# Shaping a minibinder against an HK97 gp10 family phage protein

The target is a phage protein of the HK97 gp10 family, or possibly one domain of it: MARDGIDLSELDEFTDRLIQSSKEAGKAQKKFLRDQGTRLRRKTAQRARAEVPKVRVERPRYVREAGQYHKSIKRGKLHAKNGALRIRVYSGDPIAHLIEDGWTPKARDGSRGAAQDGKGVFEKAFEAFAPDYEKDAEEMIDEMIRKI

The starting binder has 63 residues: MRARLFLAMRLPNGITALIAYVEDGGSPPVEILFVFDPEAFRRALRRSRSPDEAVERLLRELE

Backbone model:
Amino acid sequence: MARDGIDLSELDEFTDRLIQSSKEAGKAQKKFLRDQGTRLRRKTAQRARAEVPKVRVERPRYVREAGQYHKSIKRGKLHAKNGALRIRVYSGDPIAHLIEDGWTPKARDGSRGAAQDGKGVFEKAFEAFAPDYEKDAEEMIDEMIRKI
Amino acid sequence: MRARLFLAMRLPNGITALIAYVEDGGSPPVEILFVFDPEAFRRALRRSRSPDEAVERLLRELE
Repeated sequence: MARDGIDLSELDEFTDRLIQSSKEAGKAQKKFLRDQGTRLRRKTAQRARAEVPKVRVERPRYVREAGQYHKSIKRGKLHAKNGALRIRVYSGDPIAHLIEDGWTPKARDGSRGAAQDGKGVFEKAFEAFAPDYEKDAEEMIDEMIRKI
Repeated sequence: MRARLFLAMRLPNGITALIAYVEDGGSPPVEILFVFDPEAFRRALRRSRSPDEAVERLLRELE
């Protein structure tokens, strides 16, 4: 597009403002995602306290100390790659997936014991958290747009 | 890896915000994504049979 009459110094200033605004937006988005990850971890931990007893569990080849699962709920580091930011809320407990999804014992002779229902700790926490995330994400973007 | 998309929304500036449950070999993680390339999620959707598959594709690309 030919833009007769445009001062090149004004175009350079506009470009600089766009670059600076983008850097500030990136910082705000990273902070937002870290804060949301922290909040989700907290809500997940609250759900874990409600759904999973803090008792020692001892099995022939496995010992879980009281509160071990609850302490295993963590927020991961922020990753920035290929036009996206991601953060993870997870459990490092070796049997976290069994607590979440449930399991069915299987004896050596092929018979099956009673199914153990999953607690859905992370799933229930996500469902409760999603409306807050949606609202907060929209508000953060609206705020950034107002400042530009 | 397997994913289940809980929430996808497009923000006013074109950014896509996602929440997904992601299962990757033993731990149930949650991924909170902020995709600020406005076409990335659309491209994943076009190549996918479902929104869940689109999230799996995006996460593999972010690895």

Every structure here is predicted, and every verdict on binding comes from a computed assessment of the interface, not from measurement.

In the starting model, the binder's third strand pairs with the target strand running from L85 to V89. Binder V30, I32 and F34 reach toward target L33, L40, F122, Y133 and M140, while binder E31 faces target R86 and R88. The binder's first and second strands lie against the target's helical stretch from E123 to I141, and its C-terminal end meets the target loop around N82.

Each mutant is compared with the parent, meaning the best design so far. Residues belong to the binder unless marked as the target's.

## L59Q

Is predicted binding lower or higher after L59Q? Much lower. L59, in the second helix, only grazes target R86, and the mutant cannot be placed on the target with confidence. So slight a contact hardly explains the drop. The leucine may instead support the binder's own fold, a job that polar glutamine would do poorly.

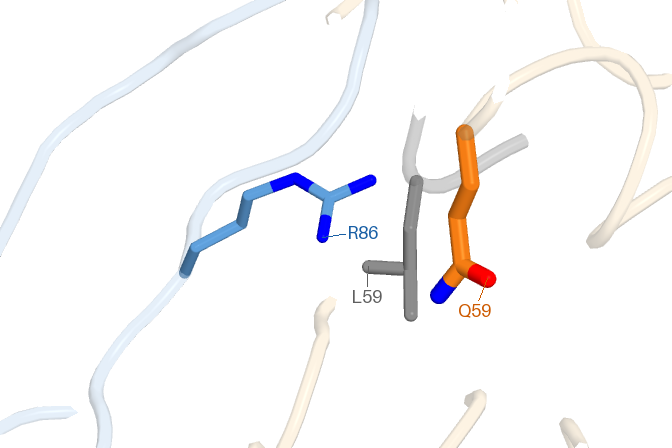
L59Q is shown beside target R86, with the old side chain gray, the new one orange and the target blue. Dashes in these pictures mark polar contacts in a single prediction; some don't hold up in repeat predictions, and the text doesn't count them.

## A20Y/E23R/P29R

Is A20Y/E23R/P29R expected to bind worse than the parent? No, far better, and it becomes the new parent.

In the second strand, E23 sits close to target D101, acid against acid. R23 reverses that charge and forms salt bridges with target D101 and E123. On the same strand, A20 has no consistent partner, whereas Y20 reaches target R86 with a hydrogen bond. In the third strand, R29 keeps the proline's contact with target R88 and adds target Y90, though it brings like charges together.

Turning repulsion into attraction plausibly helps, but the substitutions arrive together and none can take sole credit.

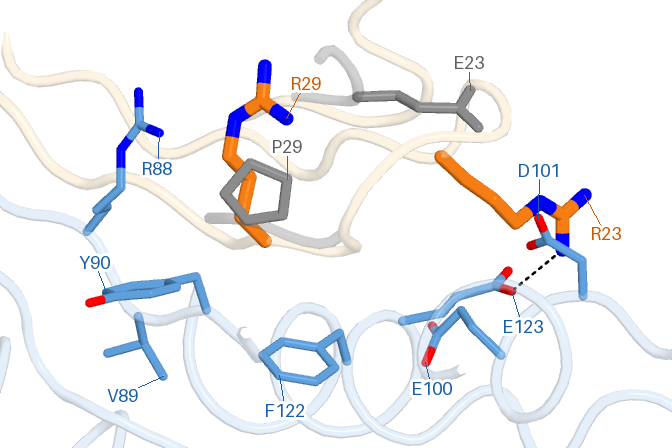
P29R and E23R appear with target residues including R88, Y90, D101 and E123.

## L7F/E31D/L33K

If the budget covers only improvements, does L7F/E31D/L33K qualify? It doesn't; predicted binding goes down. E31 forms salt bridges with target R86 and R88, but the shorter aspartate keeps only the bridge to R88. K33, also in the third strand, puts a positive charge against target R86, while F7 in the first strand trades target A130 for Y133. A poorer charge match with the target's arginines is a reasonable guess at the cause.

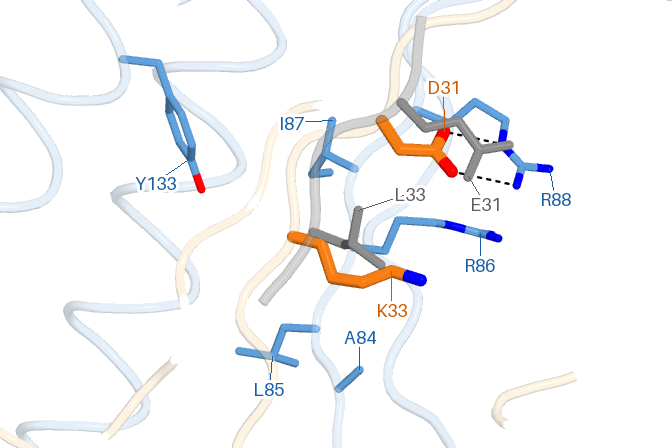
L33K and E31D are shown with target A84 through R88 and Y133.

## N13D

Is N13D a gain, a loss or a wash? A predicted loss. N13, in the loop between the first and second strands, rests on target I141, whereas aspartate finds no lasting partner. Nearby, L11 loses its contact with target A137. Asparagine and aspartate are nearly the same size, which suggests that the added charge is unwelcome beside this hydrophobic part of the target.

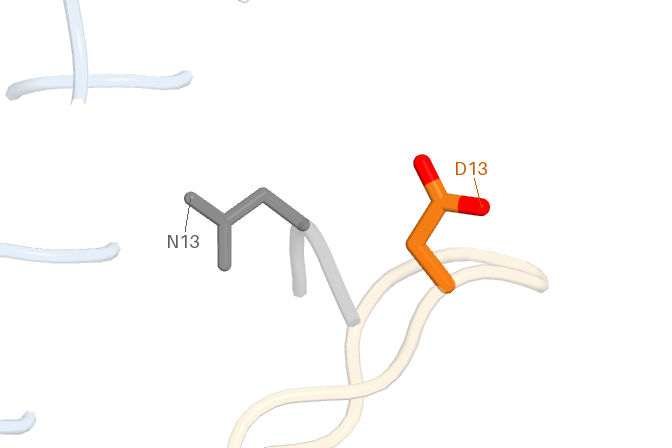
N13D is shown with the old binder laid onto the new pose.

## Y20W

Does modelled binding fall or rise with Y20W? It falls. The tyrosine's hydrogen bond to target R86 disappears, and tryptophan merely brushes target F126. The larger ring lacks tyrosine's hydroxyl and seems to gain too little packing in exchange.

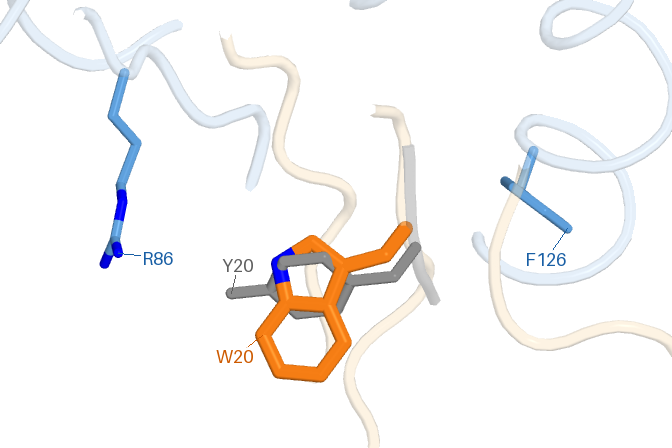
Y20W is drawn with target R86 and F126.

## F6R/F34V/V35K

Is F6R/F34V/V35K predicted to bind worse than the parent? Yes, far worse. F34 reaches from the third strand to target Q29, F32, L33 and M140. Valine preserves the backbone pairing with target L85 but falls short of target M140.

K35 lies more closely against target G83 and A84 than valine does, and R6 in the first strand makes fuller contact with target F126, while neighbouring L5 loses target E123 and F126. Removing aromatic bulk from hydrophobic surfaces may outweigh the new contacts, though the individual costs cannot be separated.

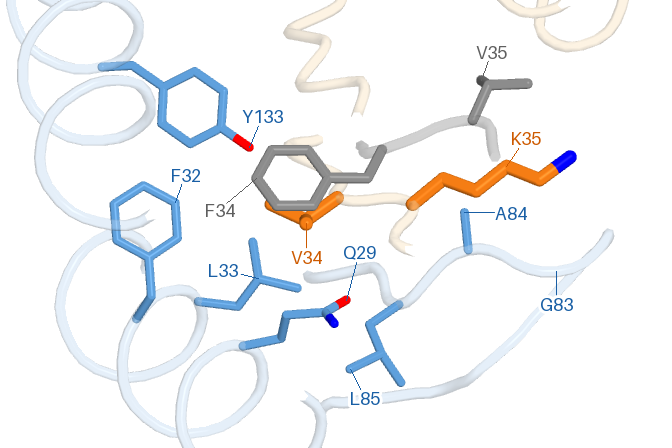
F34V and V35K appear with target residues including Q29, F32, L33 and G83 through L85.

## N13E/I32V/L62A

Would N13E/I32V/L62A earn a place among the improvements? It wouldn't; computed binding drops sharply. V32 keeps the strand pairing with target I87 but loses the isoleucine's contact with target Q36. In the second helix, A62 touches target N82, yet gives up the backbone hydrogen bond to it and the packing against target A84. E13 leaves target I141 and only skims target L18 and I145. Several modest losses may be adding up.

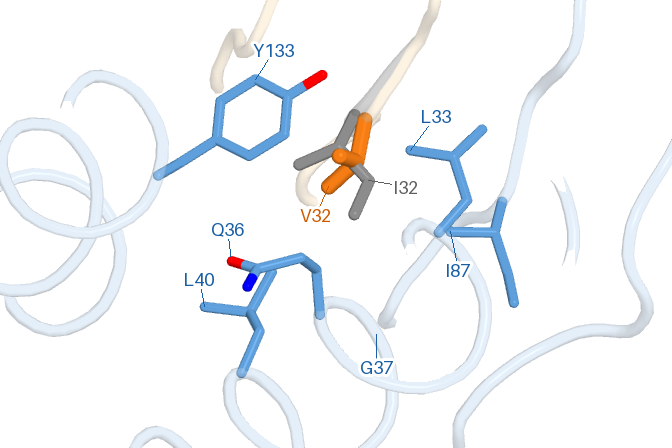
I32V is shown among target L33, Q36, G37, L40, I87 and Y133.

## E31V

Does E31V come out ahead, behind or level? Behind, in the prediction. Valine still lies against target R86 and R88 but cannot form the glutamate's salt bridges, and the hydrogen bond from Y20 to target R86 also goes. Valine generally suits a strand, so this lone substitution suggests that the negative charge is what matters here.

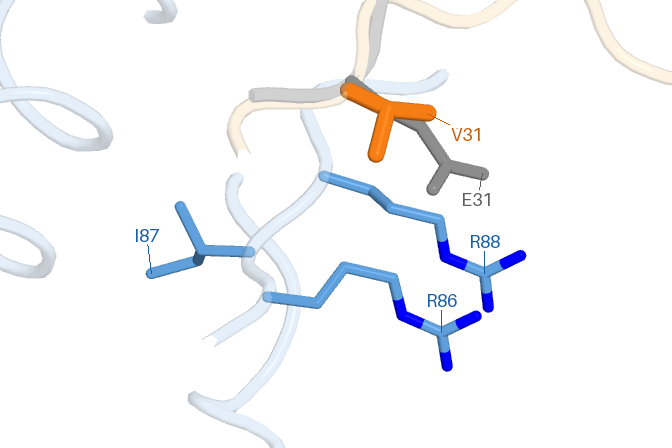
E31V is drawn with target R86, I87 and R88.

## L11I/N13I/I15Q

Is expected binding weaker or stronger after L11I/N13I/I15Q? Much weaker. L11, in the first strand, covers target A137, E138 and I141, and isoleucine, which branches closer to the backbone, loses those contacts.

The other substitutions look promising: I13 keeps target I141 and adds target F14, L18 and I145, while Q15 in the second strand turns a faint contact with target Q29 into a hydrogen bond. The lost leucine packing may outweigh these additions, although P12 also loses target I141 and F34 loses target F32.

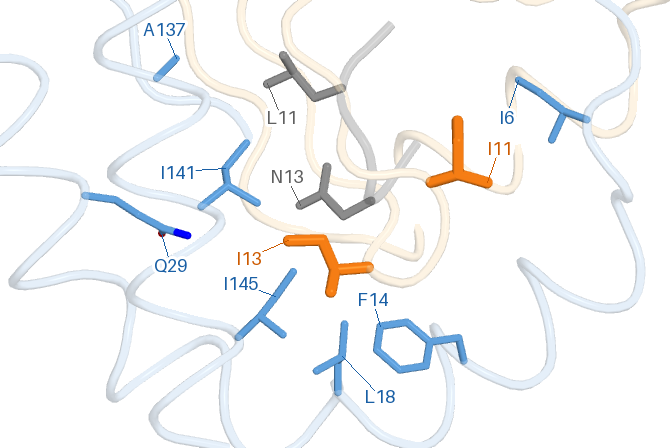
N13I and L11I appear with target residues including F14, L18, A137, I141 and I145.

## V35D/D37Y/E63H

Does V35D/D37Y/E63H fare worse than the parent? Yes, its predicted binding is far worse. V35 and the loop residue D37 make only glancing contact around target G83, whereas D35 forms a salt bridge and Y37 a hydrogen bond with target R86. At the C-terminus, H63 loses the hydrogen bond that the backbone of E63 makes to target N82. Farther away, L5 loses target E123 and F126. This mixed exchange does not readily explain so large a drop.

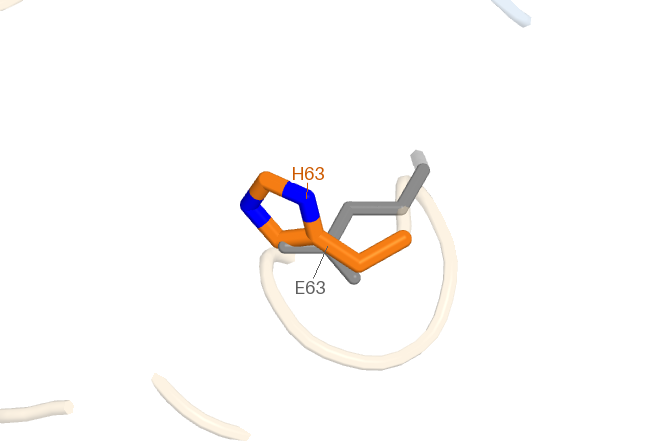
E63H is shown with the old binder superimposed on the new pose.

## F6A/N13R/E31P

With room only for gains, does F6A/N13R/E31P make the cut? It doesn't; modelled binding falls steeply. P31 touches target R86 and R88 without salt bridges, and proline may also strain the pairing strand. R13 moves from target I141 to target T15 and I19, while A6 contacts target F126 despite losing its ring. E31V makes the missing glutamate a likely contributor, but the other substitutions may share the blame.

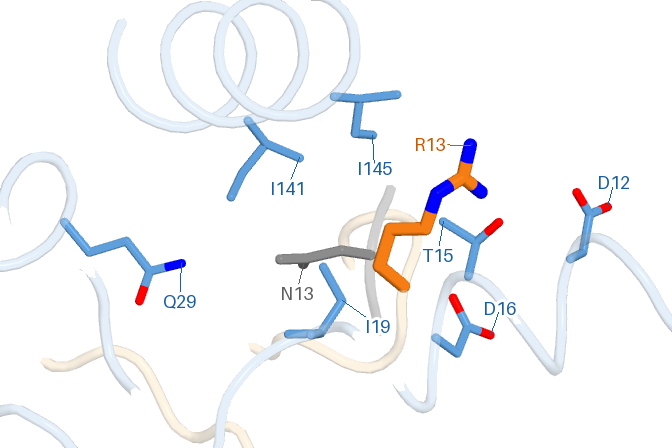
N13R is drawn with target residues including T15, I19 and I141.

## A40R

Is A40R a gain, a loss or a wash? A predicted gain, so it joins A20Y/E23R/P29R in the parent. A40, in the first helix, has no regular contact with the target. The much longer arginine donates a hydrogen bond to the backbone of target N82, plausibly securing the loop that the binder's C-terminus already touches. The first strand's contacts also adjust, with F6 taking over from L5 against target E123 and F126.

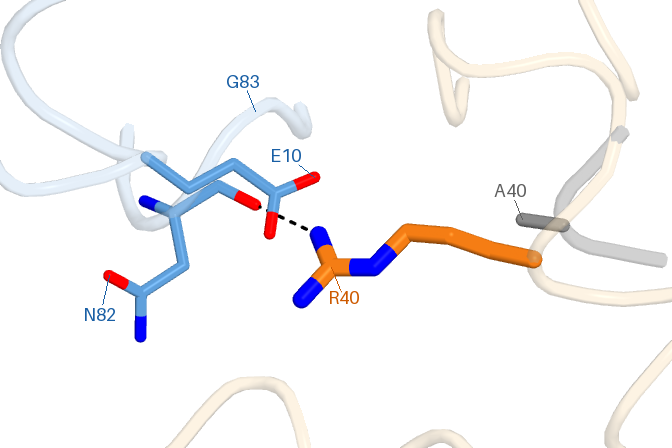
A40R is shown with target E10, N82 and G83.

## L11N

Is computed binding lower or higher after L11N? Much lower. Leucine sits against target A137 and I141, but asparagine makes only a faint contact with target I145. The binder shifts position, and F6 and L7 both lose target F126. Together with the mutant containing L11I, this suggests an anchor that depends on both hydrophobicity and shape.

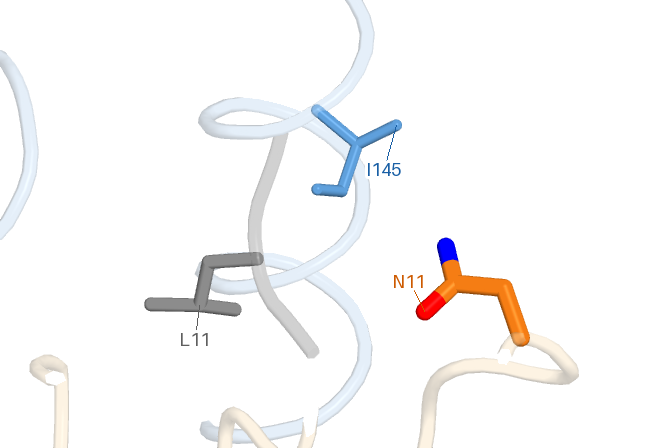
L11N is shown near target I145, with the old binder laid onto the new pose.

## P12Y/E31W/F34I

Is P12Y/E31W/F34I a poorer binder than the parent in the prediction? Yes, by a wide margin. W31 spreads over target H79 and R86 through R88 but forfeits the salt bridges. I34 keeps its backbone pairing while losing target Q29 and M140, and Y12 in the loop contacts target I145 instead of I141. Extra bulk at position 31 apparently cannot make up for the combined loss of charge pairing and reach.

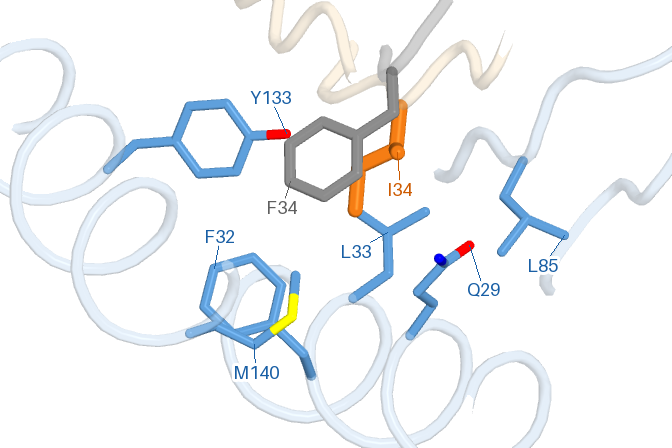
F34I is drawn among target Q29, F32, L33, L85, Y133 and M140.

## I15V/R29L/L33Y

If only improvements are worth making, does I15V/R29L/L33Y qualify? It doesn't; expected binding is far lower. In the parent, I15 lightly touches target Q29 and I141, R29 lies on target R88 and Y90, and binder L33 meets target R86. R29L removes a positive charge beside target R88, which might seem helpful. However, the mutant has no reliable placement on the target, so there are no new contacts to explain the result.

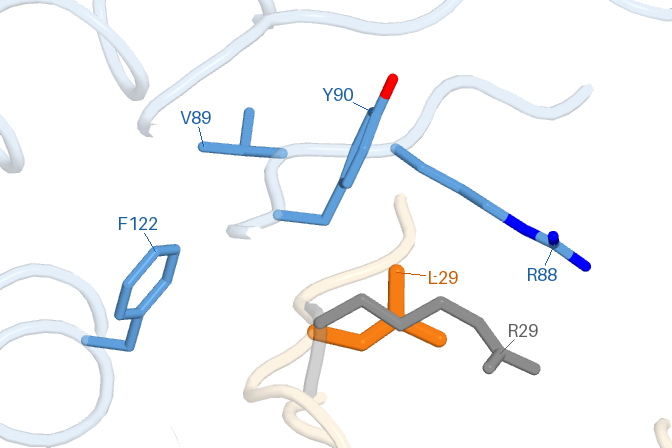
R29L is shown with target R88, V89, Y90 and F122.

## R23V/E31Q/L33K

Does R23V/E31Q/L33K bring a gain, a loss or no change? A large predicted loss. Valine cannot keep the salt bridge from R23 to target D101, glutamine removes the charge facing target R86 and R88, and lysine adds a positive charge where leucine meets target R86. Poorer charge matching is a natural inference, but the modelled complex is too uncertain to confirm it.

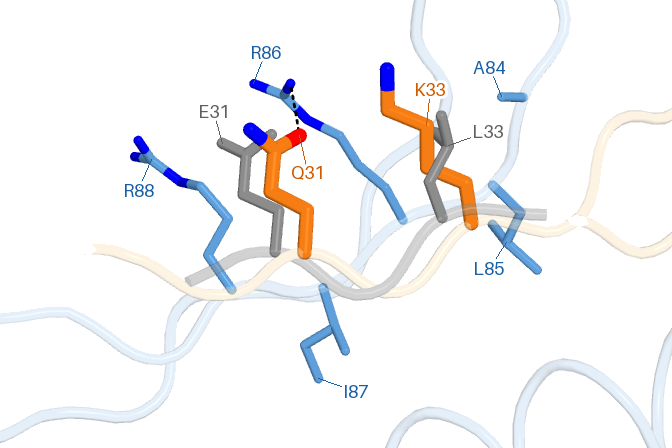
E31Q and L33K appear with target A84 through R88.

## What this target wants from a binder

The best design overall carries A20Y/E23R/P29R/A40R: MRARLFLAMRLPNGITALIYYVRDGGSPRVEILFVFDPERFRRALRRSRSPDEAVERLLRELE

It is predicted to bind far better than the starting design, and its interface is modelled with confidence.

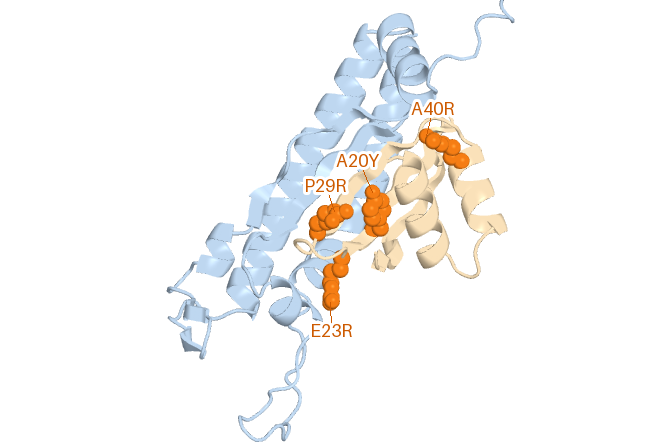
The whole final complex shows the target in pale blue and the binder in pale orange, with side chains that differ from the start as orange spheres.

The predictions favor a binder strand that pairs with target L85 through V89 and presents hydrophobic side chains at V30, I32 and F34. Smaller residues at 32 or 34 fare badly, though they appear only alongside other substitutions. Against the target helix around I141, the preferred residues are leucine at 11 and neutral asparagine at 13.

Around this core, the models favor glutamate at 31 facing target R86 and R88, and arginine at 40 reaching the backbone of target N82. Arginine at 23, facing target D101, is favored as part of a set with Y20 and R29. Tyrosine also outperforms tryptophan at 20, although its hydrogen bond is not a steady feature of the final model.

The changes to avoid, by these predictions, are shortening or neutralizing E31, putting an acid at 13, and making L11 or L59 polar. New contacts elsewhere are no assurance of better predicted binding when they come at the expense of the existing hydrophobic packing and charge pairs.